Engineer: The target is a DUF2188 domain-containing protein from Burkholderiales, with this sequence: MTVRYSFATRRGTFHIIPTRDGRWHAVFNDQSLGSYHTPAQAADDLAMGTTFSPGFDTSVLGISDDIGDWDRHPIAL

The starting design is an 80-residue minibinder: SNRRFVVRYEDRPGNKFISVRDVDEDIRILILADGTAIFFRNGEPFIFADLEAVARERAPESEAIADLIEEAIKQYALVQ

Co-folded model of the target and the binder:
């Protein structure tokens, strides 16, 4: 059992998704915004607006830099 | 030229993925560097699977979904 994280905003929902190589992707819609060593690092960059760009500034959306504030969802591999 | 599938390649350090979207459907596939495939409907992920496993083991529910999976496999193979 592993988990992914989601955070809903007015522009849509951001996800932080684990991959089998041990990394975590910040994801919006069908686009990866970067690969991170931990989900906390992905959350931090989304909150600061320092990911690869989804076409708008993520720093103004109220995304929490605390992964503990994100919704957790179990995923099956 | 008529394109049914819109494909996006990204191949930058730290940001490598393939996106395949059927212009006639509301389903898209994001394929990550390690072969992880994530299916989206209306911006929401609903399937998380290894792309080769889904190609081998799934009986798709529609011809449109089967065509999208087949296109995704072709695109992934091209960048290996």
């Amino acid at each position: 059992m592993t988990v992914r994280y989601s955070f809903a905003t007015r522009r849509g929902t951001f996800h932080i998704i684990p991959t089998r190589d041990g990394r975590w992707h910040a994801v919006f819609n069908d686009q990866s915004l970067g690969s991170y060593h931990t989900p906390a690092q992905a959350a931090d960059d989304l909150a600061m607006g320092t990911t690869f760009s989804p076409g708008f500034d993520t720093s103004v959306l109220g995304i929490s830099d605390d992964i503990g504030d994100w919704d957790r969802h179990p995923i099956a591999l | 030229s008529n394109r049914r599938f819109v494909v996006r390649y990204e191949d930058r350090p730290g940001n490598k993925f393939i996106s395949v979207r059927d212009v006639d459907e509301d389903i898209r596939i994001l394929i990550l560097a390690d072969g992880t495939a994530i299916f989206f409907r209306n911006g929401e992920p609903f399937i998380f699977a290894d792309l080769e496993a889904v190609a081998r083991e799934r009986a798709p529910e529609s011809e449109a979904i089967a065509d999208l999976i087949e296109e995704a496999i072709k695109q992934y193979a091209l960048v290996q």

Where do they meet?

Analyst: The binder's strands lie against a site made mostly of target strands. It includes nonpolar Ile17 and Val27, polar Thr19, His25, Gln31 and Ser32, and acidic Asp21 and Asp30. All the structures and binding effects here come from computation, not measurement.

Engineer: What does Phe17Ile/Leu32Phe/Glu44Asp do to the binder? Phe17 rests on target Gln31 and Ser32, Leu32 meets target His25, and Glu44 grazes target Thr13 and His15.

Analyst: It is predicted to weaken binding greatly. Phe32 adds target Thr19, but Ile17 only brushes target Ser32, Asp44 has no stable partner, and packing on target Gln31 falls away. Losing the ring at binder position 17 may be responsible, though this trial cannot separate the mutations.

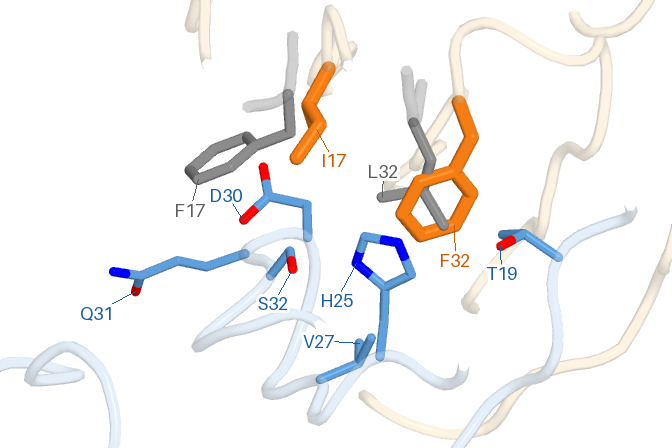
Leu32Phe and Phe17Ile, with old side chains gray, new ones orange, and target residues including His25, Gln31 and Ser32 blue. These views use one predicted model apiece and draw its polar contacts as dashes; the text counts only contacts that most of the models share.

Engineer: And Asn15Ile/Leu32Phe/Ile38Lys? The original residues touch target Phe52, His25 and Ile17, respectively.

Analyst: Predicted binding is far weaker. No reliable arrangement of the complex emerges, so the new contacts are unknown. Placing a charged lysine against nonpolar target Ile17 is one plausible cost.

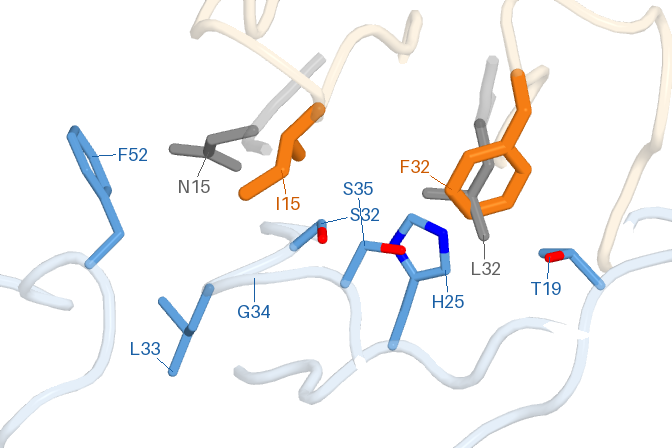
Asn15Ile and Leu32Phe with target Thr19, His25, Ser32 and Phe52.

Engineer: Next is Phe40Arg/Glu44Leu/Asp50Tyr. Phe40 covers target Val27, Asn29 and Asp30, while Glu44 skims target Thr13 and His15, and Asp50 skims target Arg20.

Analyst: These mutations are predicted to weaken binding sharply. Tyr50 settles against target Arg20, but Arg40 keeps only target Asn29, Leu44 holds no contact, and binder Pro45 leaves target His15. Arginine probably replaces the ring's broad nonpolar surface poorly.

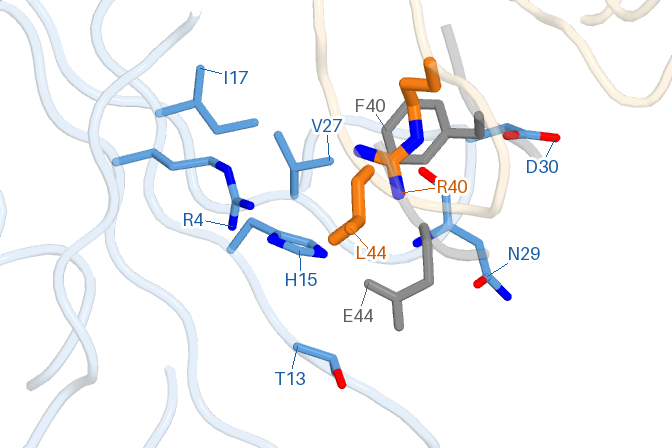
Phe40Arg and Glu44Leu with target His15, Val27, Asn29 and Asp30.

Engineer: What about Asp34Ser/Ile38Val? Asp34 touches target Thr19 and Asp21 and hydrogen-bonds to the target backbone at Arg20 and Asp21. Ile38 sits on target Ile17.

Analyst: The pair is predicted to strengthen binding, and this variant becomes the working design, the base for further mutations. Val38 keeps target Ile17, Ser34 only brushes target Arg20 and Asp21, and binder Asn15 gains hydrogen bonds to target Ser32 and Gly34. Removing a negative charge beside target Asp21 likely outweighs the lost backbone bonds.

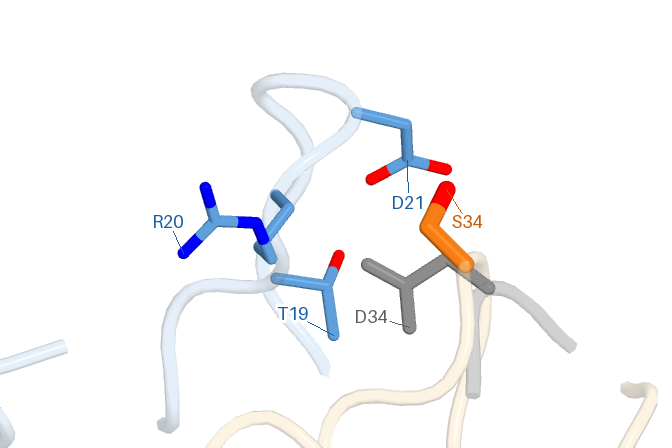
Asp34Ser with target Thr19, Arg20 and Asp21.

Engineer: How does Ser19Met/Thr36Asn/Asp50Thr compare? Ser19 hydrogen-bonds to target Asp30. Thr36 touches target Thr19 and Leu77 and bonds to the backbone of target Arg20, a residue Asp50 now leans on.

Analyst: Binding is expected to weaken considerably. Met19 touches target Asp30 without a hydrogen bond, Asn36 loses target Leu77, and Thr50 hardly reaches target Arg20. The target's carboxylate may need the hydroxyl partner that methionine cannot supply.

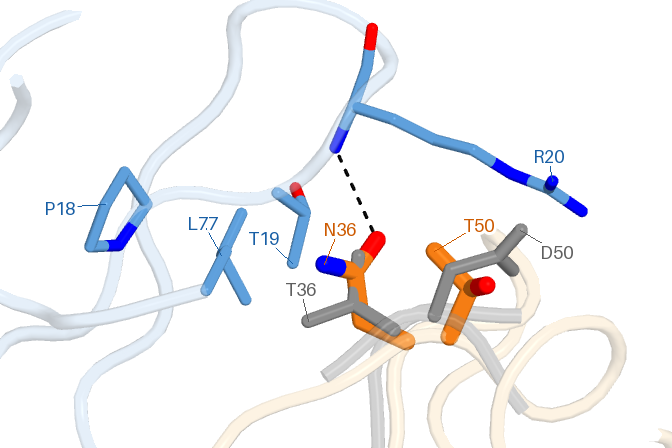
Thr36Asn and Asp50Thr with target Thr19, Arg20 and Leu77.

Engineer: And Ile47Val alone? Ile47 has no lasting contact with the target.

Analyst: Predicted binding is about unchanged, and the working design keeps Ile47. Valine makes no lasting contact either, which probably explains why removing a methyl group matters so little.

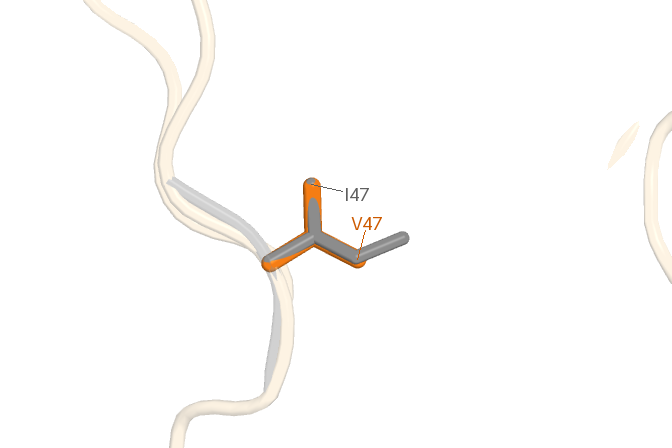
Ile47Val, with no target residue near enough to draw.

Engineer: Consider Ala33Thr/Ser34Glu/Pro45Arg. Ala33 lies against target Thr19, Ser34 brushes target Arg20 and Asp21, and Pro45 meets target His15.

Analyst: That is predicted to weaken binding greatly, despite new hydrogen bonds from Thr33 to target Asp21 and His25 and from Arg45 to target His15. Glu34 puts a negative charge against target Asp21, and binder Asn15 loses its hold on target Ser32. Those costs may exceed the gains.

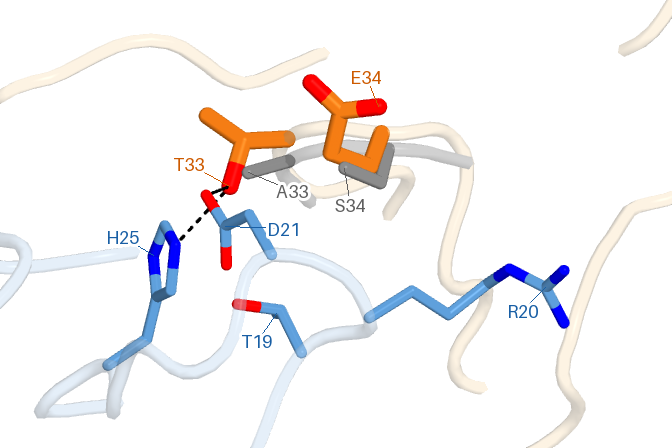
Ala33Thr and Ser34Glu with target Thr19, Asp21 and His25.

Engineer: What happens with Ser19Tyr/Val38Ile/Phe48Asp? Ser19 bonds to target Asp30, Val38 touches target Ile17, and Phe48 spans target Arg4, Ile17 and Ile75.

Analyst: The prediction is much weaker binding, with no dependable placement of the binder. Tyrosine may crowd target Asp30, and aspartate seems a poor match for the target's isoleucines, but there are no contacts to confirm either idea.

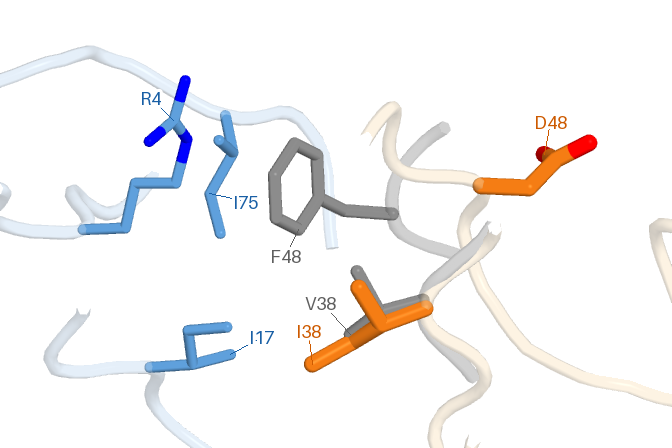
Phe48Asp and Val38Ile laid onto the working design's pose, with target Arg4, Ile17 and Ile75.

Engineer: Take Asn15Asp/Ala33Leu/Phe48Met. Asn15 hydrogen-bonds to target Ser32 and Gly34 and touches target Phe52. Ala33 meets target Thr19, and Phe48 covers target Arg4, Ile17 and Ile75.

Analyst: Together they are predicted to weaken binding substantially. Asp15 bonds to target His25, Ser32 and Gly34 but leaves Phe52. Leu33 loses its contact, and Met48 trades target Arg4 for Pro18. The backbone bond between binder Gly14 and target Ser35 also goes, suggesting that this edge fits less well.

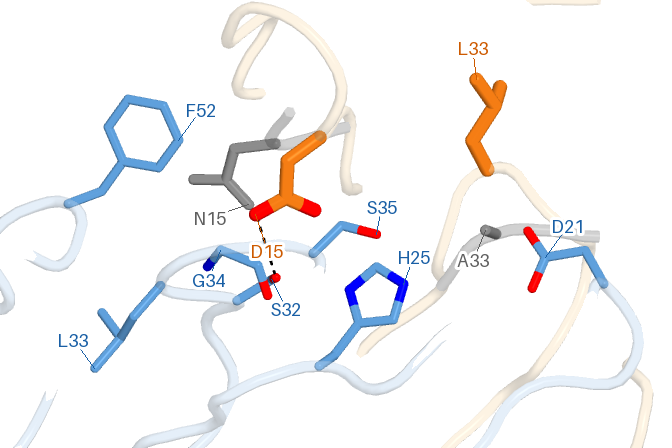
Asn15Asp and Ala33Leu with target His25, Ser32, Gly34 and Phe52.

Engineer: What of Asp22Ala/Arg28Ser/Ile47Val? Arg28 forms a salt bridge with target Asp30, while Asp22 and Ile47 have no stable target partners.

Analyst: This trial is predicted to strengthen binding, so all three mutations enter the working design. Ser28 hydrogen-bonds to target Asp30, and binder Ser19 gains a bond to that residue's backbone. Ala22 and Val47 make no steady contact. A compact hydroxyl may suit the spot, or losing Asp22 may ease longer-range repulsion; neither effect is isolated.

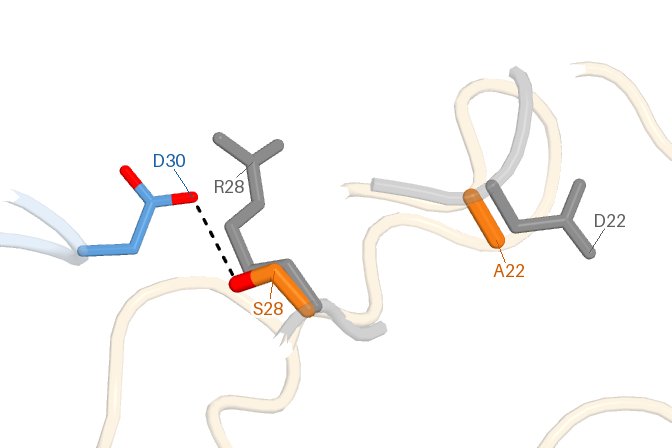
Arg28Ser and Asp22Ala with target Asp30.

Engineer: How about Arg12Trp/Asn15Met/Leu30Met? Arg12 and Asn15 touch target Phe52, Asn15 bonds to target Ser32 and Gly34, and Leu30 rests on target Val27, Asp30 and Gln31.

Analyst: Modelled binding weakens by a wide margin. Trp12 and Met30 keep the same partners. Met15 lies along target Ser32 through Gly34 without hydrogen bonds, and binder Ser19 loses its bonds to target Asp30. Nonpolar contact apparently cannot replace that polar network.

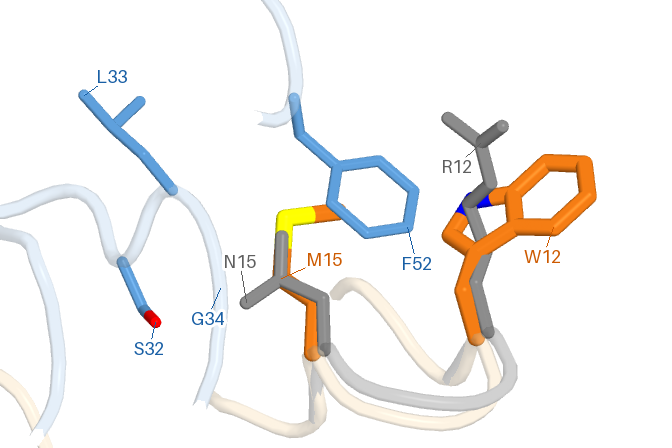
Asn15Met and Arg12Trp with target Ser32, Leu33, Gly34 and Phe52.

Engineer: And Phe17Leu/Leu32Phe/Ala33Ser? Phe17 lies on target Gln31 and Ser32, Leu32 on target Thr19 and His25, and Ala33 on target Thr19.

Analyst: The combination is predicted to weaken binding severely. Phe32 keeps leucine's partners, but Leu17 merely grazes target His25 and Ser32, and Ser33 makes no stable contact. Like isoleucine, leucine may lack the reach and flat face of Phe17, although both trials also carry Leu32Phe.

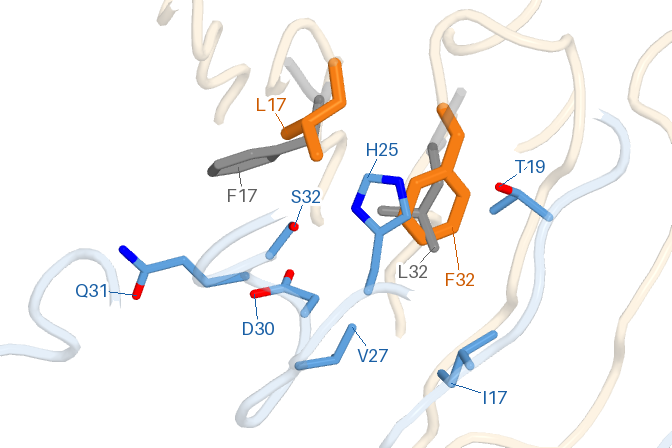
Leu32Phe and Phe17Leu with target Thr19, His25, Gln31 and Ser32.

Engineer: What does Gly14Asp/Asn15Arg do? Gly14 shares a backbone hydrogen bond with target Ser35, and Asn15 engages target Ser32, Gly34 and Phe52.

Analyst: It is predicted to weaken binding. Asp14 keeps the backbone bond and adds a salt bridge to target Arg23. Arg15 retains target Phe52 and the bond to the target's Ser32 backbone, but loses asparagine's other hydrogen bonds. The shorter amide probably fits this strand better.

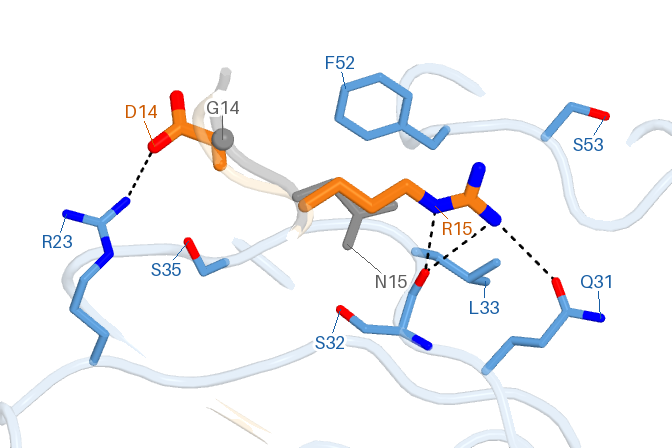
Asn15Arg and Gly14Asp with target Arg23, Ser32, Ser35 and Phe52.

Engineer: Next comes Phe17His/Leu32Thr. Phe17 contacts target Gln31 and Ser32, and Leu32 contacts target Thr19 and His25.

Analyst: Much weaker binding is predicted. His17 hydrogen-bonds to target Gln31 and the target's Ser32 backbone, and Thr32 keeps the same neighbors. However, binder Gly14 loses its bond to target Ser35, and binder Asn15 packs less closely. Positions 17 and 32 may need nonpolar surface more than polar groups.

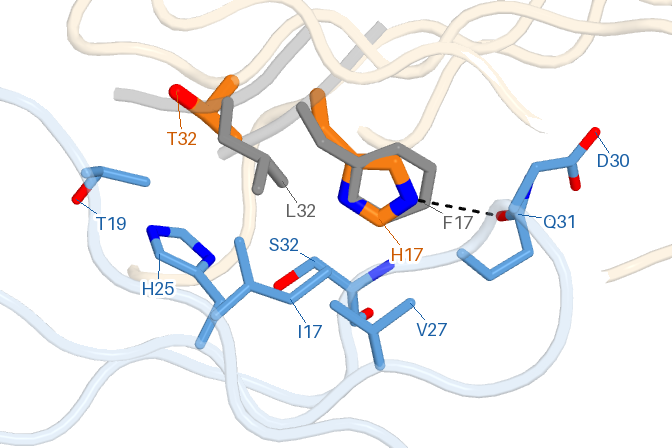
Leu32Thr and Phe17His with target Thr19, His25, Gln31 and Ser32.

Engineer: What about Ser34Asp by itself? Ser34 lightly touches target Arg20 and Asp21.

Analyst: Restoring aspartate is predicted to weaken binding. It regains bonds to the target backbone at Arg20 and Asp21 but sits near the latter's negative charge, while binder Gly14 and Asn15 lose hydrogen bonds. This isolates a preference for serine over aspartate, and repulsion would also fit the Glu34 variant.

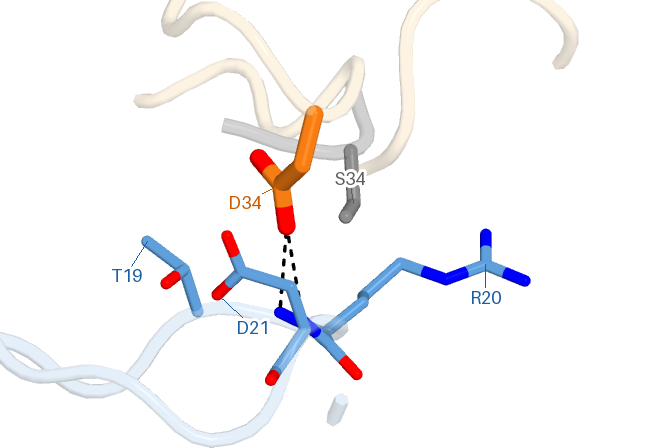
Ser34Asp with target Thr19, Arg20 and Asp21.

Engineer: And Ile73Arg? Ile73 is in the binder's second helix, without a steady target contact.

Analyst: The mutation is predicted to strengthen binding and joins the working design. Arg73 has no steady target contact either. Elsewhere, binder Ser19, Ser34 and Pro45 gain packing while Ala33, Thr36 and Phe48 lose some. The contacts do not explain this result.

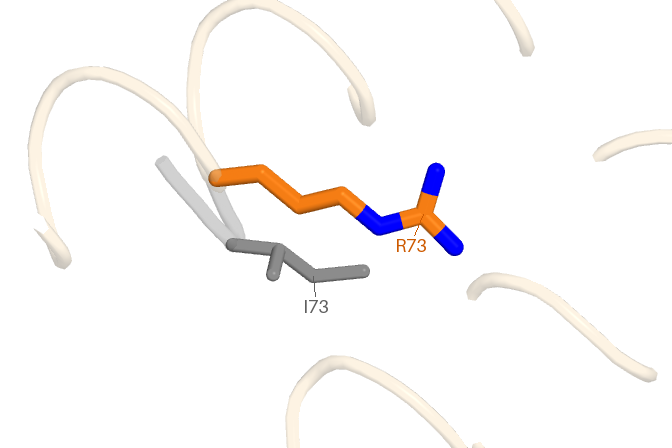
Ile73Arg, with no target residue near enough to draw.

Engineer: Which variant ranks highest overall?

Analyst: The one carrying Asp22Ala/Arg28Ser/Asp34Ser/Ile38Val/Ile47Val/Ile73Arg, which is predicted to bind far more strongly than the start. Its sequence is: SNRRFVVRYEDRPGNKFISVRAVDEDISILILASGTAVFFRNGEPFVFADLEAVARERAPESEAIADLIEEARKQYALVQ

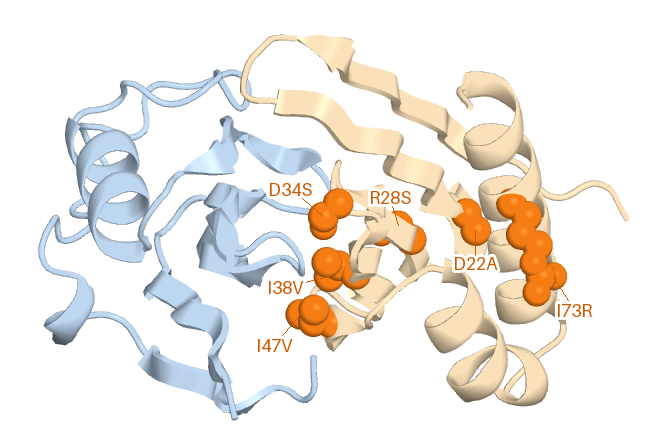
The final complex, with the target pale blue, the binder pale orange and side chains that differ from the start as orange spheres.

Engineer: What does this target want from a binder?

Analyst: The predictions favor compact polar residues at its polar edges. Binder Asn15 bonds to target Ser32 and Gly34, beside the backbone link from binder Gly14 to target Ser35. Binder Ser19 and Ser28 offer hydroxyls to target Asp30, which also forms a salt bridge with binder Arg21. Binder Thr36 bonds to the backbone of target Arg20, and a small, neutral Ser34 suits the spot beside target Asp21.

Between these, they favor nonpolar binder side chains: Phe17 on target Gln31 and Ser32, Leu30 on target Val27, Leu32 on target Thr19 and His25, Phe40 on target Asn29 and Asp30, Pro45 on target Arg4 and His15, and Val38 and Val47 around target Ile17.

The clearest thing to avoid is an acidic side chain at binder position 34. Less certainly, because the mutations come in groups, the predictions disfavor replacing binder Asn15 or Phe17, enlarging Ser19, or putting charges at binder positions 38, 40 and 48.